# Substitutions in a helical minibinder against a family 2 glycosyltransferase

The binder covered a largely nonpolar surface of a glycosyltransferase family 2 protein from Hyphomicrobiales, where exposed β-strands met a helix and neighbouring loops. All structures were modelled, and every effect on binding was a computational judgement of the predicted interface, not a measurement.

Target sequence: MLLTIAFGDAQCLDLQARLARRLVRHDLHIVADNSISEAAADENRQICAARGVPYVRLPANPWTVKNPSRSHGAALNWMWRNILKPAAPAAFGFLDQDLFPTQPCDPFAPLQDVAFYGDLRRAGARWYLWAGYCFFRFDAVSRKPLDFGLDWFAGLDTGGANWEVLYRDVDPNALPQRPITEFAALPGVDLRQAYCEWRGSWLHEVGLDGDLSLKAKKREAVLRLLEPTLQALPGSALQ

Starting binder, 69 residues: GFRSQDEEVRYLQKRPHLIEVQLAIIPVKIRNAKRAIASGDSSAESRLVFYQELLPMVRRLREEERRRQ

A model of the two together, with the target as the first chain:
């Protein structure tokens, strides 16, 4: 079971839904909408309906406007308690909305050998799986008091609150190695100001740009870069 | 915890925005239970019956909610 937390970016959501449907092996893809405004949420709802993706409008939380990282953790915790845990899937995983697959993949295949894996991040003597890309075998984690929030006092970002219950007793070197991260060249965009990266065969747009006009140019370049991939997908015939 | 089909319908009656996602989940649970039974996991038989009975109940709830909208 794939879960995407949507947050006010309909273009990302539409692009990810189209690519994931064709390139990512999964039984179900659910979108949970954590957008601030109802207008943004309504746009995301219409996209999910058009793409045949199950959609949940999340309730507001104390951080929805004030702290995006804490709001993301609260959204994942809400989805864990109300949807994922009751559903008891064989496996589940989280995608950030600005991650785009570009080749056929099965992100659940490594779970045959490990209980969980993903974008491993270190914080001093601690580590965690970043909540934007992580996958879990349900039976290995479901009986533990999971918390996908952060602990910034300990240097742990979103997903890091699981240090005590999931990660502290696991050797991080026993997990699948994270794909090499490479700077993504985008035609017509200054790479020093328009951060975008490859994570193996996944494109991560990364929202670190401070200039709104540059963000728009980056998005346009990402869409242009990924258009050939969408056109080359199976079931696309000349006639 | 464990819920009966009636308890699940009552839960969804109070949370109608979850009905469509549950209708997407239940067919996946049915398919996976059938595969498990075919592989010799007899414990999946009760799960199959549970979700096979639940599916039409939640479909009926969706129709009732659509009439109210």
């Amino acid at each position: 079971m794939l879960l995407t937390i949507a947050f006010g970016d309909a273009q990302c959501l539409d692009l990810q839904a189209r690519l994931a449907r064709r390139l990512v092996r999964h039984d179900l893809h659910i979108v949970a909408d954590n957008s601030i405004s109802e207008a943004a949420a309504d746009e995301n709802r219409q996209i999910c309906a058009a793409r045949g993706v199950p959609y949940v409008r999340l309730p507001a939380n104390p951080w929805t406007v004030k702290n995006p990282s804490r709001s993301h953790g609260a959204a994942l915790n809400w989805m864990w308690r109300n949807i994922l845990k009751p559903a008891a899937p064989a496996a589940f995983g989280f995608l950030d909305q600005d991650l785009f697959p570009t080749q056929p993949c099965d992100p659940f295949a490594p779970l045959q050998d490990v209980a969980f894996y993903g974008d491993l991040r270190r914080a001093g003597a601690r580590w965690y799986l970043w909540a934007g890309y992580c996958f879990f075998r349900f039976d290995a984690v479901s009986r533990k008091p999971l918390d996908f929030g952060l602990d910034w006092f300990a240097g742990l970002d979103t997903g890091g609150a699981n240090w005590e219950v999931l990660y502290r007793d696991v050797d991080p070197n026993a997990l699948p190695q994270r794909p090499i991260t490479e700077f993504a060249a985008l035609p017509g965009v200054d790479l020093r100001q328009a951060y975008c990266e490859w994570r193996g065969s996944w494109l991560h747009e990364v929202g670190l740009d401070g200039d709104l006009s540059l963000k728009a140019k980056k998005r346009e370049a990402v869409l242009r870069l990924l258009e050939p991939t969408l056109q080359a997908l199976p079931g696309s015939a000349l006639q | 915890g464990f819920r009966s089909q009636d308890e699940e319908v009552r839960y969804l009656q109070k949370r109608p925005h979850l009905i469509e996602v549950q209708l997407a989940i239940i067919p996946v649970k049915i398919r996976n239970a059938k595969r498990a039974i075919a592989s010799g996991d007899s414990s999946a038989e009760s799960r199959l019956v549970f979700y096979q009975e639940l599916l039409p109940m939640v479909r009926r709830l969706r129709e009732e909610e659509r009439r109210r909208q």

Each mutant was made from, and compared with, the best design so far, termed the reference. Substituted residues always belonged to the binder.

## The central face of helix 2

The first mutant had leucine in place of Ala24, threonine in place of Ile25 and aspartate in place of Asn32. Its predicted hold on the target was far looser, with no reliable placement. Ala24 had rested on target Leu28 and Pro54, Ile25 on target Met1, Ile30 and Ala87, and Asn32 had grazed target Asp27. Crowding, lost nonpolar surface and charge repulsion were all plausible causes.

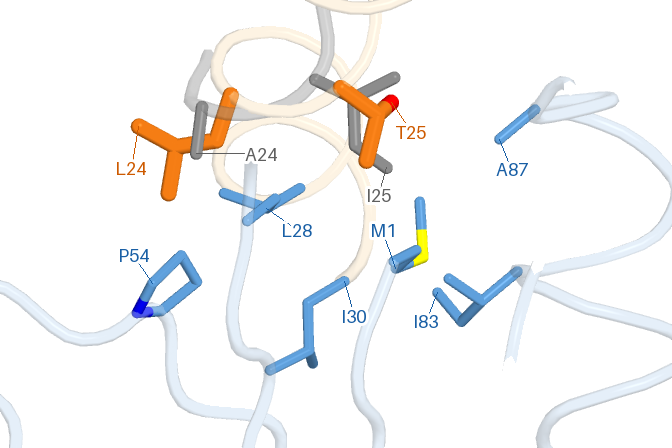
Threonine in place of Ile25 and leucine in place of Ala24 near target Met1, Leu28, Ile30 and Pro54, with old side chains gray, new ones orange and target residues blue. In every panel, a dashed line is a polar contact in that particular model; some don't hold up in repeat predictions, and the text doesn't count them.

Arginine in place of Val21 was predicted to make the design bind far worse. The valine had sat against target Ile30 and Val56, and the mutant could not be docked with confidence. This lone substitution suggested that the greasy patch could not accommodate a long, charged side chain.

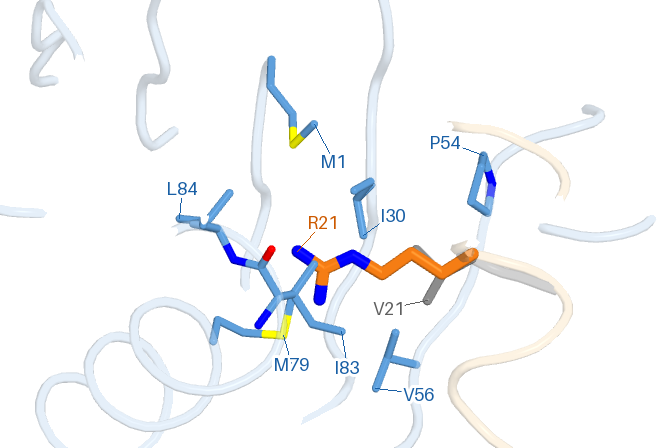
Arginine in place of Val21, overlaid on the reference pose near target Ile30, Val56 and Ile83.

Phenylalanine in place of Leu18, proline in place of Val28 and phenylalanine in place of Arg31 brought a large decline in predicted binding. Leu18 had lain against target Val56, Trp78 and Ile83, while Val28 touched target Asp27 and Arg31 formed a salt bridge with it. The new pose was uncertain, but the ring at 18 may have been too bulky, proline probably disturbed the helix, and phenylalanine could not pair with a charge.

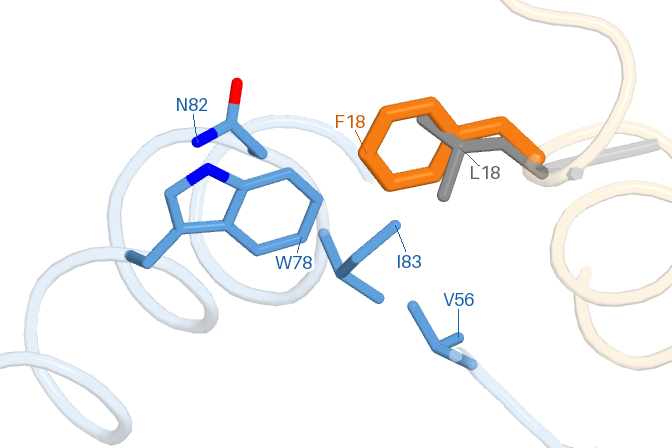
Phenylalanine in place of Leu18, overlaid on the reference pose near target Val56, Trp78 and Ile83.

With methionine in place of Leu18, leucine in place of Ala24 and valine in place of Ile25, the modelled hold was much looser. No dependable complex emerged. All the new side chains were nonpolar, which implied that shape mattered as well as hydrophobicity on this face.

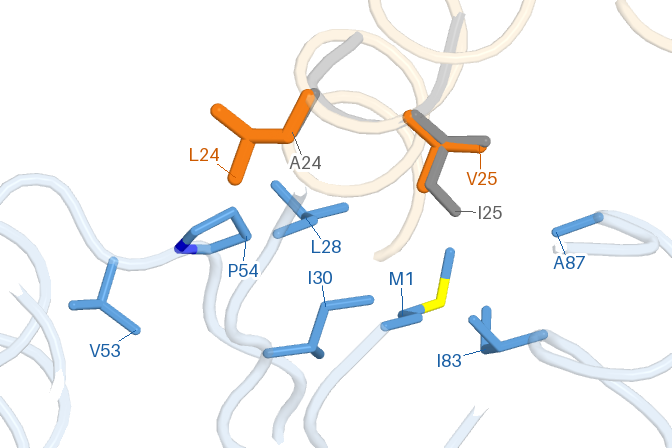
Valine in place of Ile25 and leucine in place of Ala24, overlaid on the reference pose near target Met1, Leu28, Ile30 and Pro54.

Histidine in place of Tyr11, methionine in place of His17 and tyrosine in place of Lys29 were expected to make the design bind worse. Tyr11 had hydrogen-bonded to target Asn82, and Lys29 to the backbone of target Ala87 and Ala88, while His17 had only skimmed the surface. Losing these polar links may have mattered, although the mutant's position was too uncertain to tell.

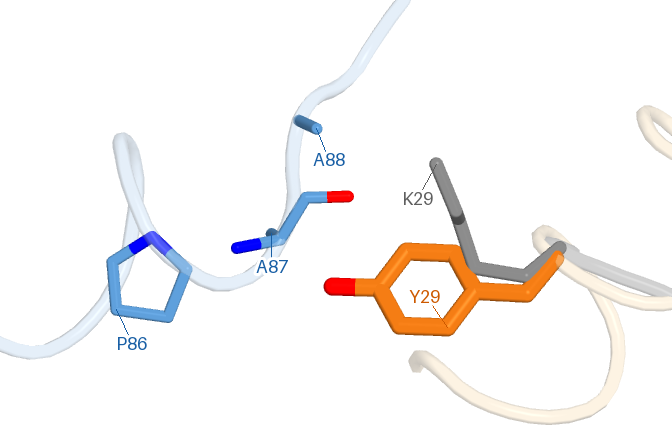
Tyrosine in place of Lys29 beside target Pro86, Ala87 and Ala88.

The next mutant carried isoleucine in place of Leu18, arginine in place of Ala24 and tryptophan in place of Tyr51, and the computed outcome was a steep decline. It lacked a credible binding geometry. Tyr51, on helix 3, had made no lasting target contact, so suspicion fell on the altered branching at 18 and the bulky charge at 24.

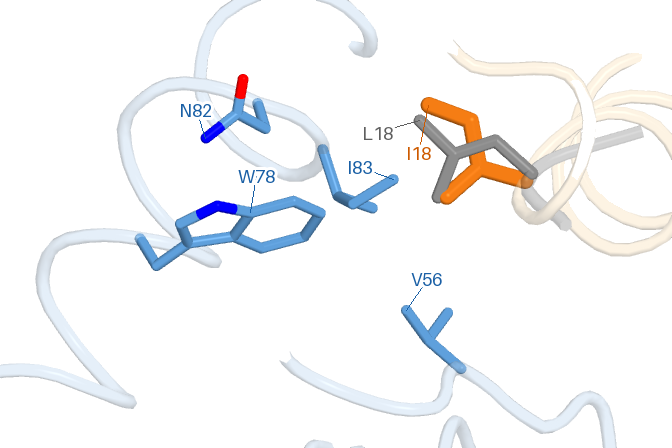
Isoleucine in place of Leu18 near target Val56, Trp78 and Ile83.

Glutamate in place of Ala24 and leucine in place of Arg31 greatly loosened the predicted hold. Docking was again inconclusive. The pair put a charge where alanine had met target Leu28 and Pro54 and removed the salt-bridge partner of target Asp27, and either could have been costly. The starting design remained the reference.

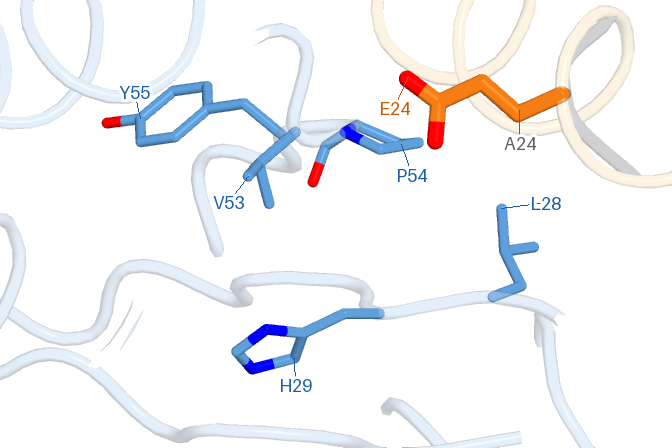
Glutamate in place of Ala24, overlaid on the reference pose near target Leu28 and Pro54.

## The flanks of the contact patch

Methionine in place of Val28 and serine in place of Asn32 were predicted to make the design bind better. Valine had reached only target Asp27, whereas the longer, flexible methionine also met target Met1 and Leu28. Ser32 made no persistent contact. Binder Arg31 gained a hydrogen bond to the backbone of target Asp27, and binder Leu18 lost touch with target Trp78. Wider nonpolar coverage may have helped, though neither substitution was tested alone. This mutant became the reference.

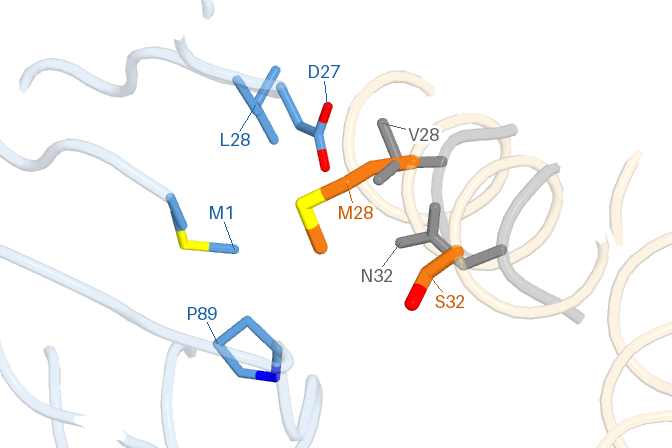
Methionine in place of Val28 and serine in place of Asn32 near target Met1, Asp27 and Leu28.

Phenylalanine in place of Gln22 gave a large improvement in predicted binding. Glutamine had only brushed target Ile83, but the ring lay against both Ile83 and Ala87, apparently covering nonpolar surface that had been underused. Binder Phe2 and Tyr11 also settled onto target Pro86, and Tyr11 hydrogen-bonded to the backbone of target Asn82. The substitution was carried forward.

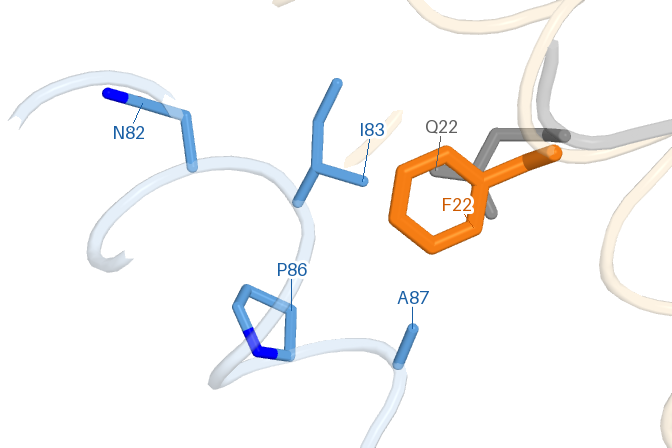
Phenylalanine in place of Gln22 near target Ile83, Pro86 and Ala87.

## The rim of the interface and helix 3

With leucine in place of Ser32, leucine in place of Arg59 and alanine in place of Glu63, the modelled hold was neither tighter nor looser. Leu32 leaned on target Asp27, which serine had hardly reached, while positions 59 and 63 stayed clear of the target. The added contact brought no evident net benefit, and the reference was unchanged.

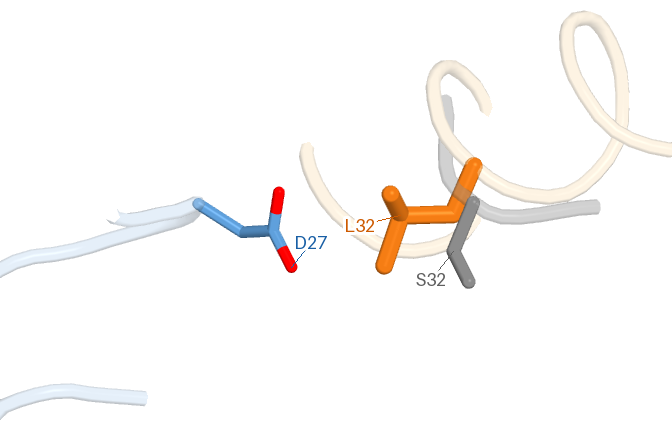
Leucine in place of Ser32 beside target Asp27.

Arginine in place of Pro27, leucine in place of Ser32 and alanine in place of Ser46 were computed to make the design bind better. Leu32 again rested on target Asp27, but it had done so in the preceding mutant without a gain. Binder positions 27 and 46 did not engage the target, so contacts left the result unexplained. Both new residues there suited helices better than the old ones and may have steadied the fold. All three substitutions entered the reference.

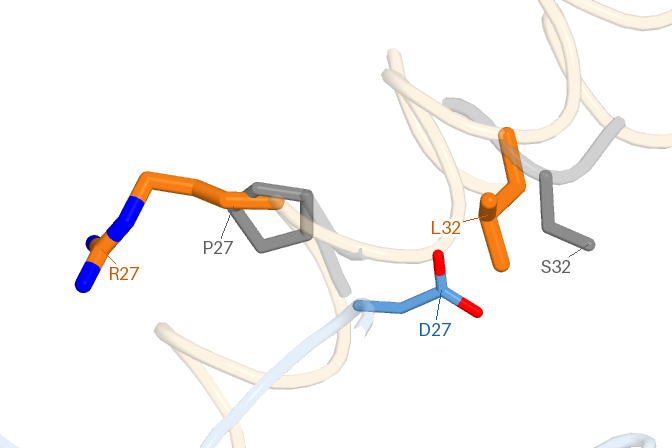
Leucine in place of Ser32 and arginine in place of Pro27, with target Asp27.

Lysine in place of Glu45, aspartate in place of Glu63 and tyrosine in place of Glu65 left predicted binding essentially unchanged. None of these helix 3 positions held a contact with the target before or after, which probably explained their tolerance. The substitutions were not retained.

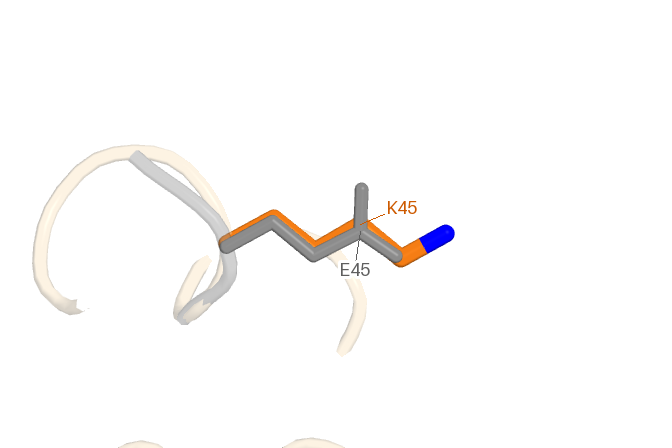
Lysine in place of Glu45, with no target residue near enough to be drawn.

## The binder's loops and helix 2

Lysine in place of Phe2, histidine in place of Arg15 and serine in place of Ala24 loosened the predicted hold. Lys2 gave up the contact with target Pro86, the backbone hydrogen bond from binder Gly1 to target Lys85 disappeared, and binder Val21 parted from target Ile83. Ser24 still met target Leu28 and Pro54, and His15, like the arginine, only grazed target Asn82. Release of the N-terminus was thus a plausible but unisolated cause, and the reference stood.

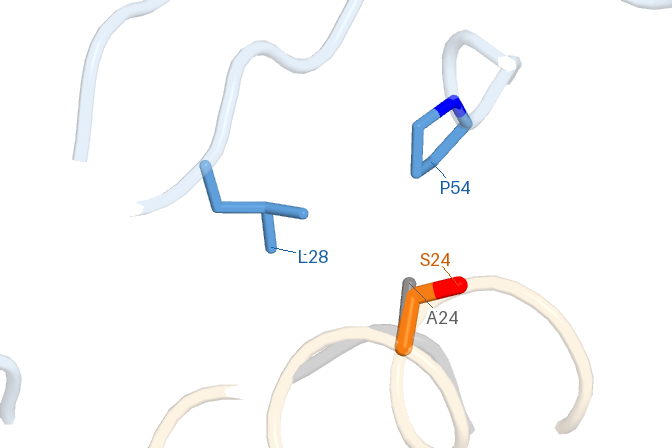
Serine in place of Ala24 beside target Leu28 and Pro54.

Leucine in place of Phe22 was expected to make the design bind far worse. The ring had spanned target Ile83, Pro86 and Ala87, whereas leucine scarcely reached Ile83 and Ala87. Binder Gly1 lost its bond to target Lys85 and binder Ile25 left target Ile30, although binder Val21 picked up target Pro54. Since glutamine had also fared poorly here, the site seemed to need the ring's breadth as well as its nonpolar character. Phe22 was kept.

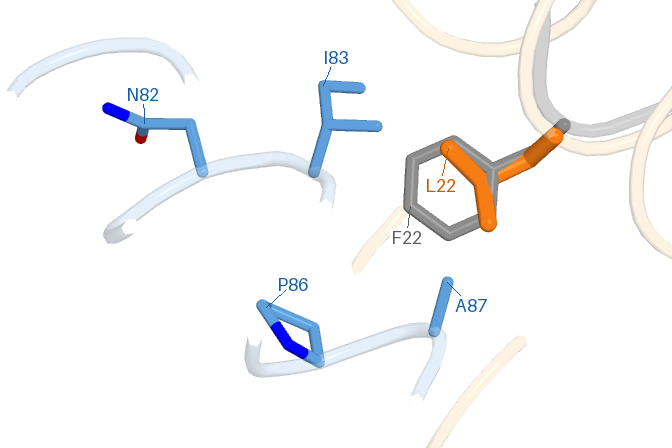
Leucine in place of Phe22 near target Ile83, Pro86 and Ala87.

For glutamine in place of His17 and valine in place of Met28, the computed outcome was no appreciable change. Position 17 shifted from target Trp78 to Val56, and Val28 touched target Asp27 and Leu28 but missed Met1. Binder Ile25 gained target Leu28, while binder Arg35 lost its salt bridge to target Asp27. Methionine therefore seemed dispensable in this setting, though the reference was not replaced.

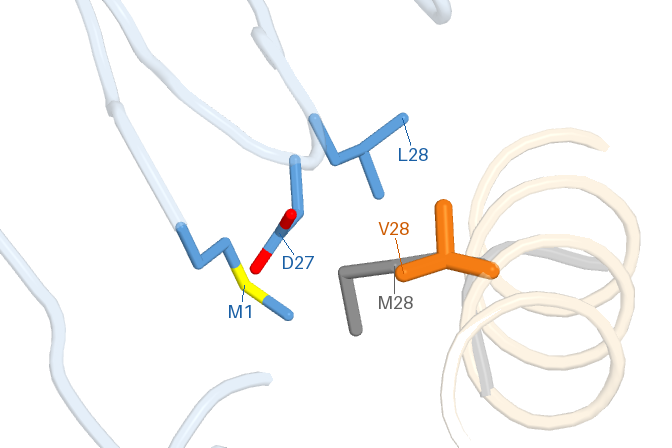
Valine in place of Met28 near target Met1, Asp27 and Leu28.

Histidine in place of Tyr11 and glycine in place of Ile25 left the predicted hold far looser, with no trustworthy pose. Glycine removed the side chain that had covered target Met1, Ile30 and Ala87, and may have weakened the helix. Histidine was possibly too short to reproduce the tyrosine's contacts with target Asn82 and Pro86. Neither was adopted.

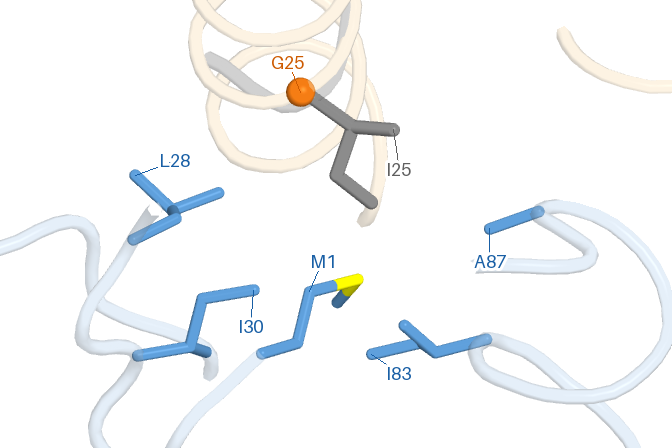
Glycine in place of Ile25, overlaid on the reference pose near target Met1, Ile30 and Ala87.

## The complete interface

The best design carried Phe22, Arg27, Met28, Leu32 and Ala46. It had a confidently modelled interface and was predicted to bind far better than the start.

Final sequence: GFRSQDEEVRYLQKRPHLIEVFLAIIRMKIRLAKRAIASGDSSAEARLVFYQELLPMVRRLREEERRRQ

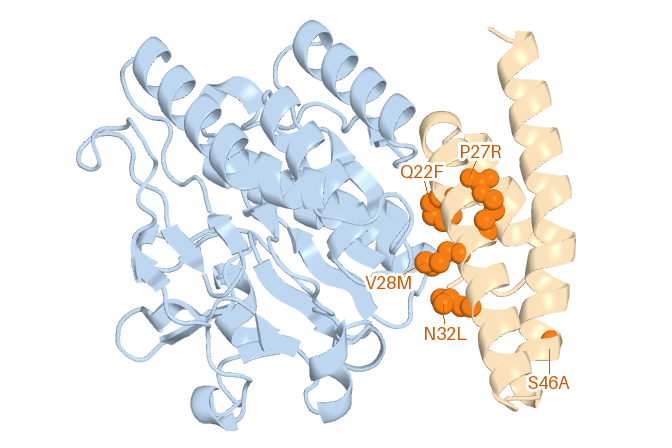
The final complex, with the target pale blue, the binder pale orange and side chains that differed from the start as orange spheres.

The predictions favored a closely fitted nonpolar face on binder helix 2. The clearest preferences were for phenylalanine at 22, over target Ile83, Pro86 and Ala87, and against arginine at 21, where valine met target Ile30, Val56 and Ile83. Combined substitutions also argued for keeping Leu18 on target Trp78 and Ile83, a small Ala24 against target Leu28 and Pro54, and Ile25 across target Met1, Ile30 and Ala87.

Around this core, the favored designs had the binder's aromatic Phe2 and Tyr11 on target Pro86, and hydrogen bonds from its Gly1, Tyr11, Lys29 and Arg31 to the target backbone. Binder positions 17, 28 and 32 and the sampled parts of helix 3 appeared more permissive. The predictions disfavored mutants that put charge into the nonpolar face, enlarged position 24, reshaped position 18, or shortened the side chain at 22 or 25.